Q: The target is the carrier domain of polyketide synthase 2 from Metarhizium anisopliae.

Target sequence: DTTLNRVCAIIAEEVGISVQELSSSQDFQELGIDSLSSLTILSRVREELQLDLESDFFDTHPSFYALQKALCGSE

Starting nanobody, numbered sequentially: QVQLVESGGGLVQAGGSLRLSCVVSGSTLSNYYMGWYRQAPGKQRELVAAITPGGVTAYVDSVKGRFTISKDNAKKTVYLQMNSLKPEDTADYFCNLRLRRRPSDQVWGQGTQVTVSS

Backbone model:
């Protein structure tokens, strides 16, 4: 699986939605991603994927499109 | 209605420990993100620690290694174990509960005061 797919799986699980719902989102705040859930998601991403994303990652990448550009563009 | 009641605050000397409790009534814990926030006089309320419905915990850097969040689903209680307390930990501590999909439905407790003297 790609880095994008693995990160999306963690986000979807932590938020309690499907990956399809996540991939169609233009605003992660509407899905319930805020400072609390961001902290827990980033901790899991760091521990499970050995990927250190900055603490403000979801502030600077608030949509699926932004997430995709960040994770696919860096590969 | 979901209600949160914090307890366990008080006055403690630097280096000491306190255990905060947050009892949730009107719901179970299983679908909620739970968090502890704090607010010092004249400052904004800040997140301190969080626990997911599945039990994954996370902490802000200033409390890592000193504070531990936990929950007991049977007792409907969330805890914050605070060790090695410092004067800068002095604040009102608030429990927060929210649904996974609806952050606008979050609930706050009334807070419990923690004072750490040097």
């Amino acid at each position: 699986d790609t880095t994008l797919n693995r990160v999306c799986a963690i986000i979807a699980e932590e938020v309690g939605i499907s990956v399809q719902e996540l991939s169609s989102s233009q605003d992660f705040q509407e899905l319930g991603i805020d400072s609390l859930s961001s902290l827990t998601i980033l901790s899991r991403v760091r521990e499970e994927l050995q990927l250190d994303l900055e603490s403000d990652f979801f502030d600077t990448h608030p949509s699926f499109y932004a997430l995709q550009k960040a994770l696919c563009g860096s590969e | 209605q979901v209600q949160l009641v914090e307890s366990g605050g008080g006055l403690v000397q630097a280096g000491g420990s306190l255990r905060l409790s947050c009892v949730v009534s009107g719901s179970t814990l299983s679908n909620y993100y739970m968090g502890w926030y704090r607010q010092a006089p004249g400052k904004q309320r800040e997140l301190v620690a969080a626990i997911t419905p599945g039990g994954v915990t996370a902490y802000v850097d200033s409390v890592k290694g000193r504070f531990t969040i936990s929950k007991d689903n049977a007792k409907k209680t969330v805890y914050l174990q605070m060790n090695s307390l410092k004067p800068e930990d002095t604040a009102d501590y608030f429990c927060n509960l929210r649904l996974r999909r609806r952050p606008s439905d979050q609930v706050w407790g009334q807070g419990t005061q923690v004072t750490v003297s040097s």

A: Every structure and binding effect described here is computed rather than measured.

Q: Judge the nanobody variant Tyr33Phe+Arg98Asn+Pro103Tyr: does binding drop?

A: Yes, predicted binding drops. CDR1 loses a hydroxyl, while CDR3 loses a charge and a rigid proline. Neither design has a reliable pose to explain why.

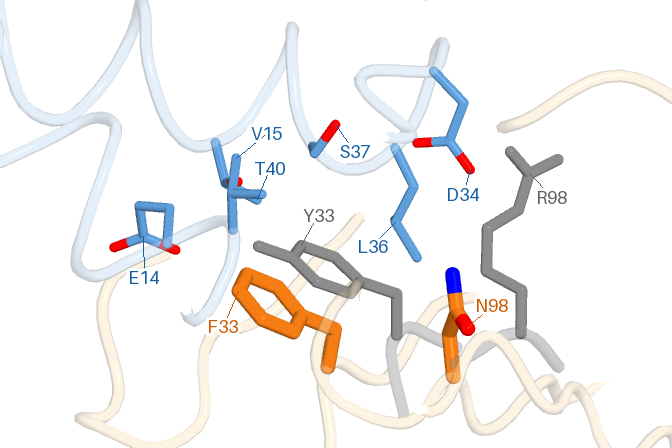
Tyr33Phe and Arg98Asn near target Glu14, Asp34 and Leu36, with old side chains gray, new ones orange and target residues blue. These views use one predicted model apiece and draw its polar contacts as dashes; the text goes by what most predictions agree on, which may be fewer bonds.

Q: How does Tyr33Asn+Thr52His bind compared with the parent, the best design so far?

A: About equally in the prediction, so the parent stays. These polar replacements in CDR1 and CDR2 leave the docking uncertain.

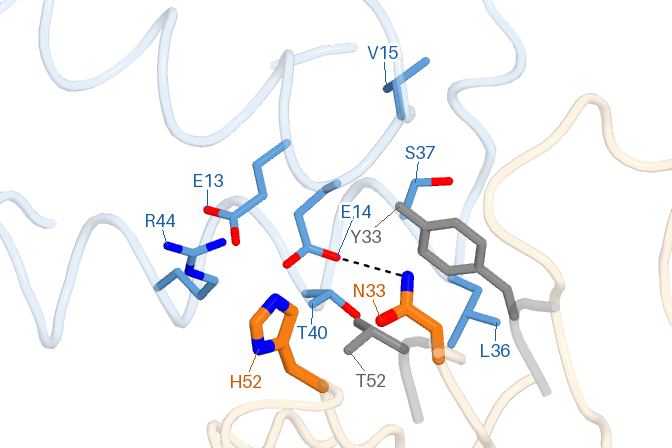
Tyr33Asn and Thr52His near target Glu14, Thr40 and Arg44.

Q: Is Ala58Gly+Arg100Phe affinity-enhancing, affinity-reducing or affinity-neutral?

A: Roughly affinity-neutral, as modelled. Removing a CDR2 methyl and trading a CDR3 charge for an aromatic ring yields no convincing placement.

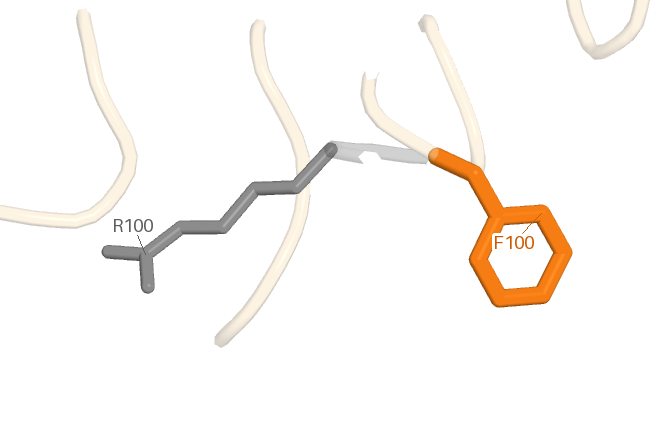
Arg100Phe, with no target residue close enough to draw.

Q: Would Met34Val+Ala50Tyr+Arg98Ile hurt the binder's grip?

A: Yes, it is expected to weaken binding. CDR1 and CDR3 gain branched hydrophobic residues and CDR2 a bulky ring, but their contacts are uncertain.

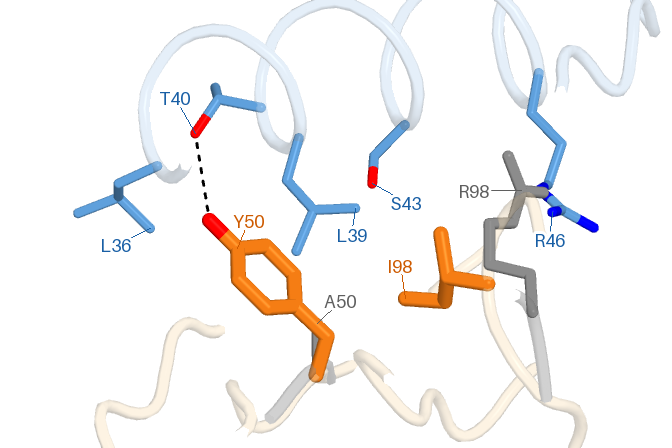
Arg98Ile and Ala50Tyr near target Leu36, Leu39 and Thr40.

Q: Does binding drop with Tyr33Arg+Ala58Leu+Tyr59Val?

A: Yes, computed binding falls. Two aromatic rings go and position 58 grows, with no trustworthy pose to show which matters.

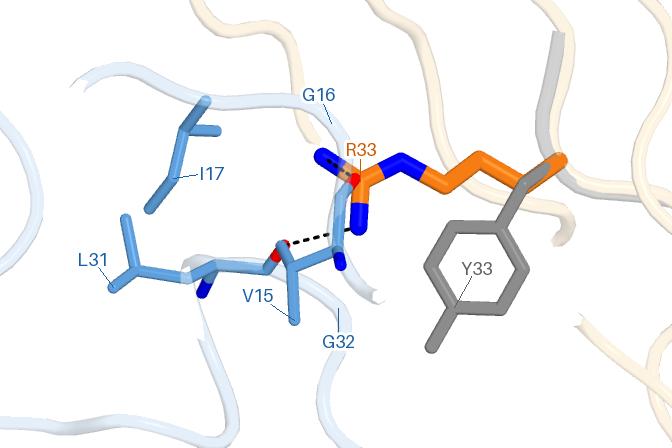
Tyr33Arg near target Val15, Ile17 and Leu31.

Q: How does Tyr33Arg+Arg100Val compare with the parent?

A: It is predicted to bind more weakly. A positive charge effectively moves from CDR3 to CDR1, and the docking remains unresolved.

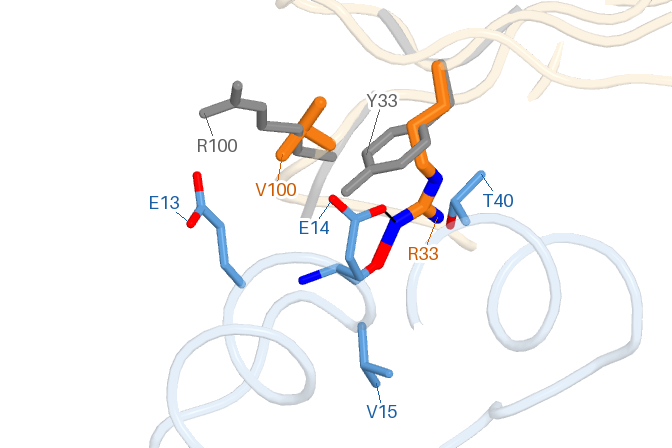
Tyr33Arg and Arg100Val near target Glu13, Glu14 and Val15.

Q: How would you categorise Asn96Asp+Pro103Ile?

A: About neutral for predicted affinity. CDR3 gains an acid and loses a proline without settling on a site. The starting design remains the parent.

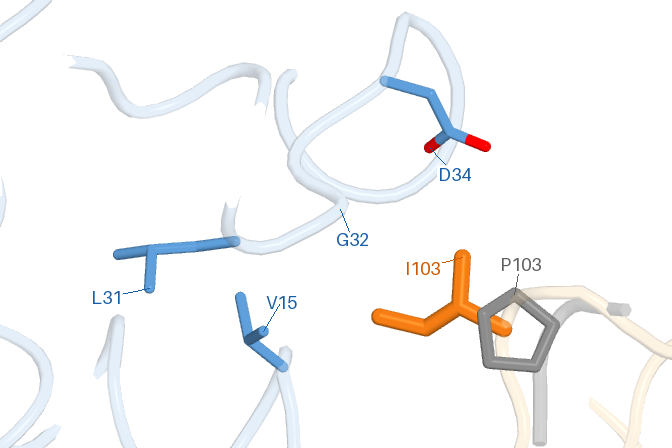
Pro103Ile near target Leu31, Gly32 and Asp34.

Q: Would Ala50Leu+Arg100Pro loosen the grip?

A: Yes, modelled binding weakens. Leucine enlarges a CDR2 side chain and proline constrains CDR3, but no dependable contacts explain the loss.

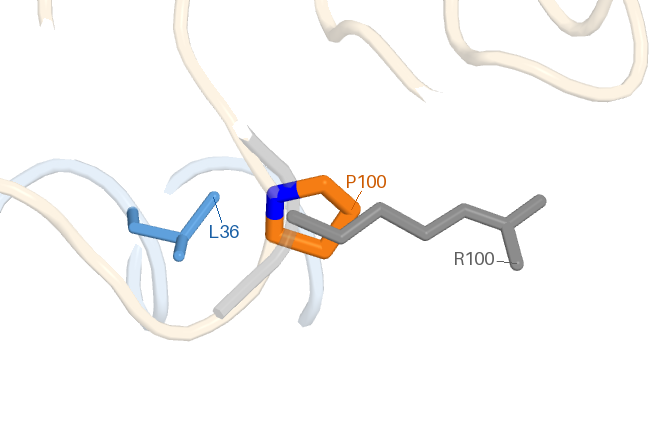
Arg100Pro near target Leu36.

Q: Judge Gly35Ala+Arg98Met: does binding drop?

A: No, predicted binding climbs sharply, and this becomes the parent. A credible pose emerges, with Met98 in CDR3 resting against target Leu36 and Ala35 in CDR1 just grazing it. Nonpolar side chains plausibly suit that helical leucine, though neither mutation can be credited alone.

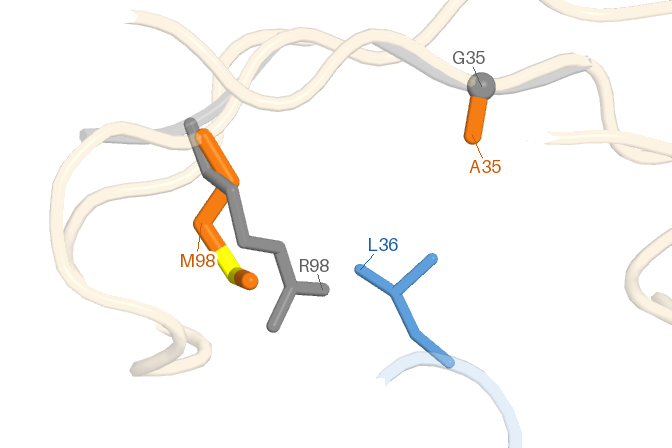
Arg98Met and Gly35Ala near target Leu36.

Q: Describe how Ala35Tyr+Arg101Ser binds compared with this parent.

A: Far more weakly in the prediction, and the pose becomes uncertain. Binder Arg101 in CDR3 hydrogen-bonds to the target's Glu14 backbone and lies against Glu14 and Val15. Serine may be too short for that, while tyrosine may crowd target Leu36.

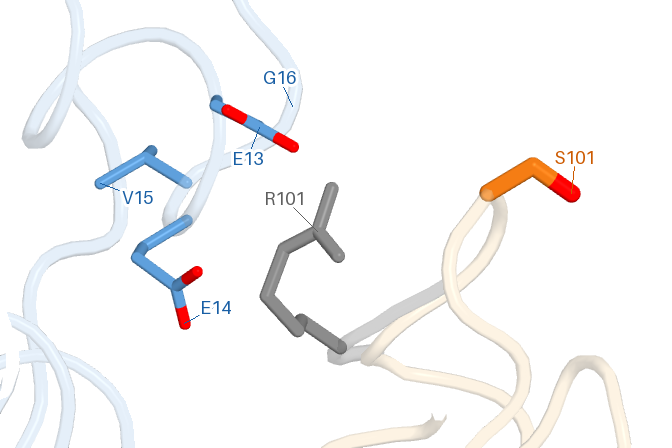
Arg101Ser near target Glu14, Val15 and Gly16.

Q: Which category fits Val56Phe+Arg100Ile+Arg102Ser?

A: Affinity-reducing, as computed. In CDR2, Val56 touches target Arg44, whereas Phe56 also reaches Ser43 and Glu47. Binder positions 100 and 102 make no lasting contact before or after. Despite gains at binder Tyr33 and Ala35, hydrogen bonds to target Ser43 and Ser55 disappear, which may outweigh them.

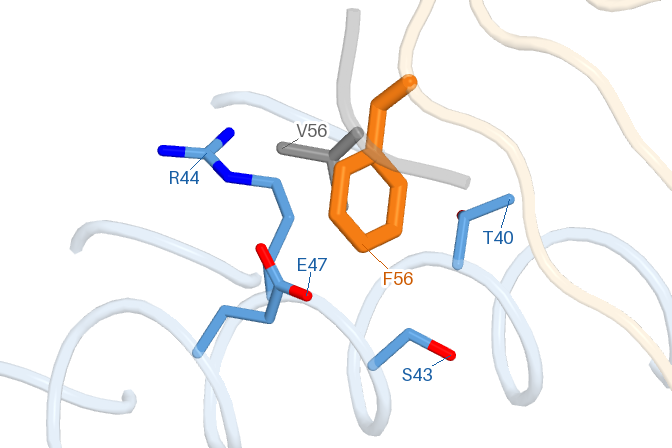
Val56Phe near target Ser43, Arg44 and Glu47.

Q: Would just Arg100Ile+Arg102Ser hurt the grip?

A: Yes, it is predicted to weaken binding. Ile100 only brushes target Glu13, Glu14 and Val15, and Ser102 finds no steady partner. Binder Leu47 loses contact with target Ser35, and binder Asp61 its hydrogen bond to target Ser55. The pair is thus unfavorable even without Phe56.

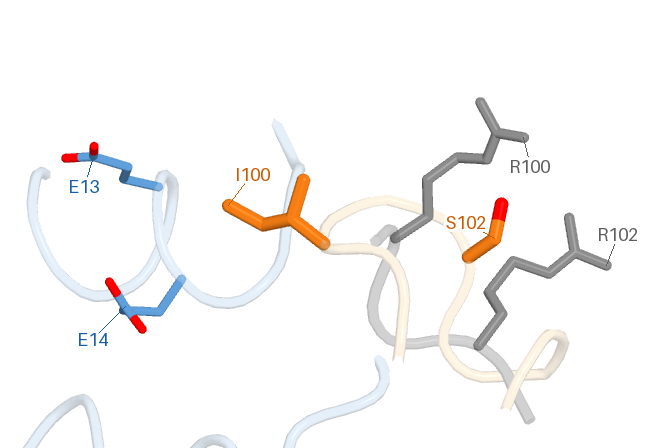
Arg100Ile and Arg102Ser with target Glu13 and Glu14.

Q: Does binding fall with Tyr33Asn+Ala58Glu+Arg101His?

A: Yes, predicted binding falls steeply, leaving no reliable pose. The parent's Tyr33 and Arg101 both hydrogen-bond to target Glu14, and its Ala58 sits against target Leu39 and Thr40. Shorter replacements may miss Glu14, and glutamate may fit poorly beside the leucine.

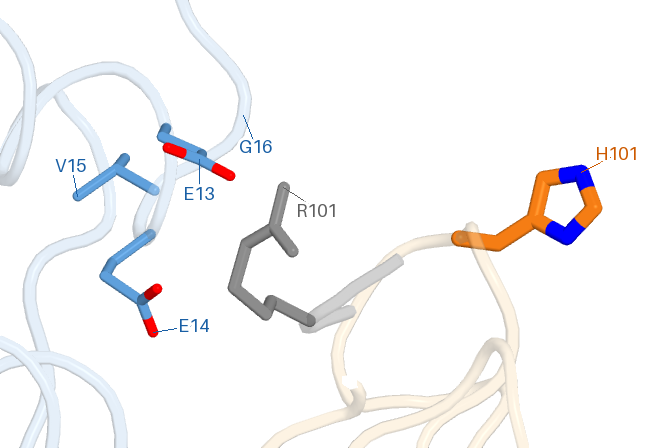
Arg101His near target Glu14, Val15 and Gly16.

Q: How does Thr52Asn+Met98Arg bind relative to the parent?

A: More weakly, as modelled. Binder position 52 trades packing against target Thr40 for contact and a hydrogen bond with Glu14. Arg98 still touches target Leu36 and adds a salt bridge to Asp34. These look attractive, but the contacts with target Ser35 and Ser55 go again, possibly offsetting them.

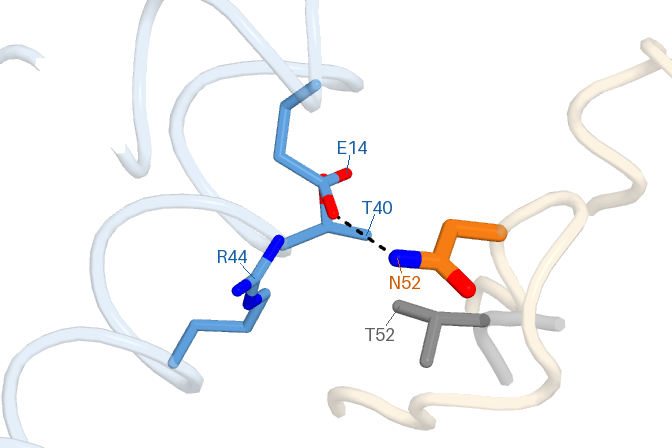
Thr52Asn near target Glu14, Thr40 and Arg44.

Q: Categorise Val56Phe+Arg101Thr.

A: Strongly affinity-reducing in the prediction, with the docking now unclear. Threonine probably cannot match arginine's reach to target Glu14 and Val15. Phe56 permits a defined pose in an earlier trial, while every variant replacing Arg101 loses it, so suspicion falls there, though that mutation never comes alone.

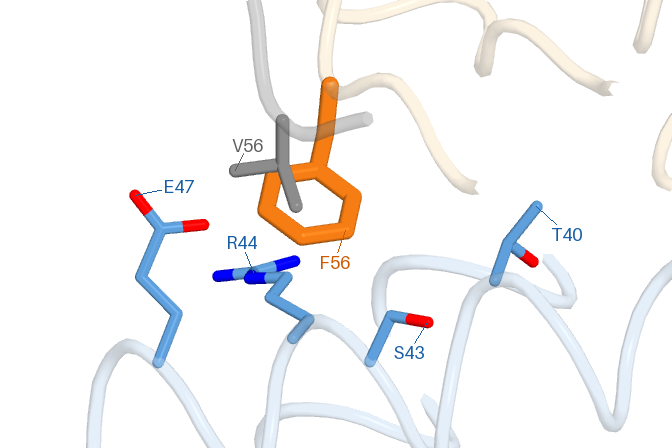
Val56Phe near target Thr40, Ser43, Arg44 and Glu47.

Q: Would Thr52Asn+Val56Phe+Met98Arg hurt the grip?

A: No, it is expected to improve it, and all three mutations carry forward. Asn52 hydrogen-bonds to target Glu14, and Arg98 pairs with target Asp34 in place of methionine's packing against Leu36. Where valine meets only target Arg44, Phe56 spans Thr40, Ser43, Arg44 and Glu47.

Only Val56Phe separates this from Thr52Asn+Met98Arg, so it makes the difference in this background, probably by laying a broad ring along the helix. Its earlier losses suggest that the accompanying mutations matter too.

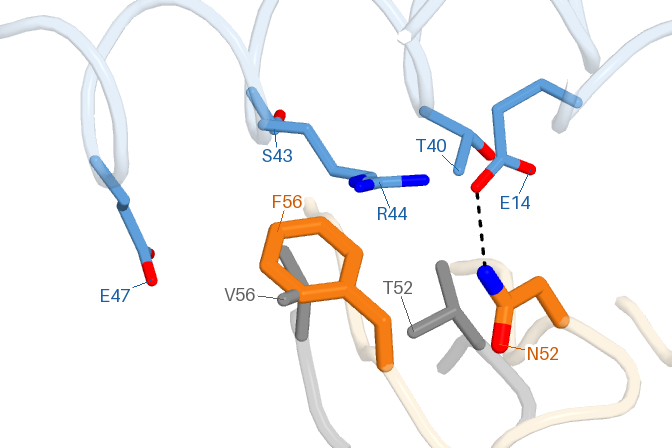
Val56Phe and Thr52Asn near target Glu14, Thr40, Arg44 and Glu47.

Q: Judge Leu29Asp+Arg100Ile: does binding drop?

A: No, predicted binding climbs greatly, and both mutations stay. Position 29 in CDR1 has no stable target contact either way. Ile100 gives up arginine's hydrogen bond to the target's Glu13 backbone and its contact with Glu14, keeping a nonpolar fit against Val15. Meanwhile, binder Tyr33 gains contact with target Ser37, and binder Arg98 hydrogen-bonds to the target's Gly32 backbone.

These shifts do not clearly explain so large a gain. Arg100Ile also appears in losing variants, and neither mutation is isolated.

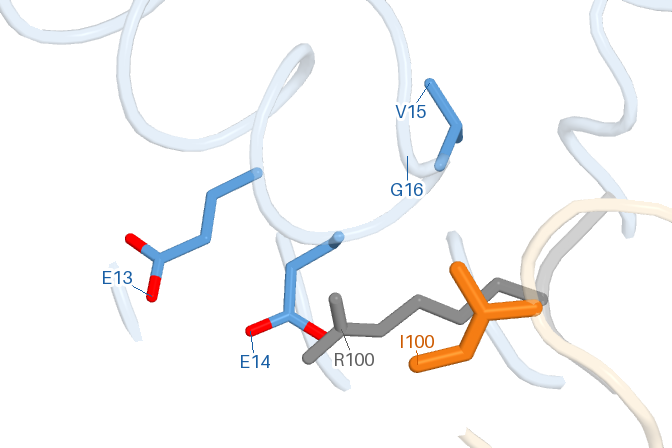
Arg100Ile near target Glu13, Glu14 and Val15.

Q: Which design is best overall?

A: The one carrying Leu29Asp+Gly35Ala+Thr52Asn+Val56Phe+Arg100Ile, with position 98 back to arginine. Its interface is confidently modelled, and it is predicted to bind far better than the start.

Final sequence: QVQLVESGGGLVQAGGSLRLSCVVSGSTDSNYYMAWYRQAPGKQRELVAAINPGGFTAYVDSVKGRFTISKDNAKKTVYLQMNSLKPEDTADYFCNLRLIRRPSDQVWGQGTQVTVSS

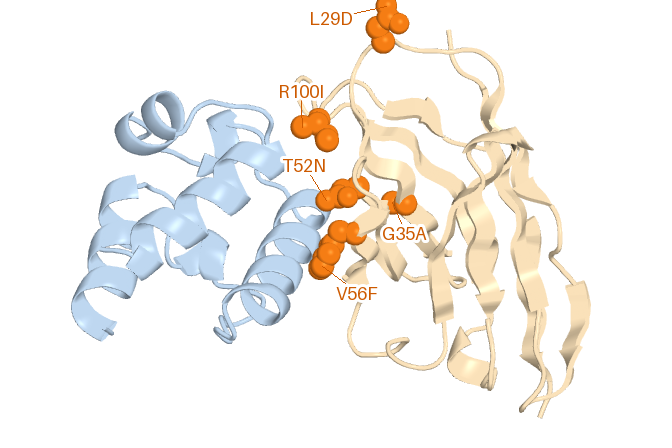
The final complex, with the target pale blue, the binder pale orange and side chains that differ from the start as orange spheres.

Q: What does this target want from a binder?

A: The predictions favor nonpolar cover for target Leu36 and Leu39, supplied by binder Leu47, Ala50 and Ala58, and an aromatic ring at 56 along the target helix from Thr40 to Glu47. They also favor partners for the target's acids: hydrogen bonds from binder Tyr33 and Asn52 to Glu14, and a salt bridge from binder Arg98 to Asp34. In CDR3, Ile100 meets target Val15, Pro103 meets target Gly32, and the long Arg101 now reaches the backbone of target Gly16.

They disfavor variants that shorten Arg101, including those that also put a large ring at 35 or an acid at 58, although those effects are not separated. They also favor judging mutations in combination, since a new salt bridge or hydrogen bond can accompany weaker predicted binding when contacts elsewhere are lost.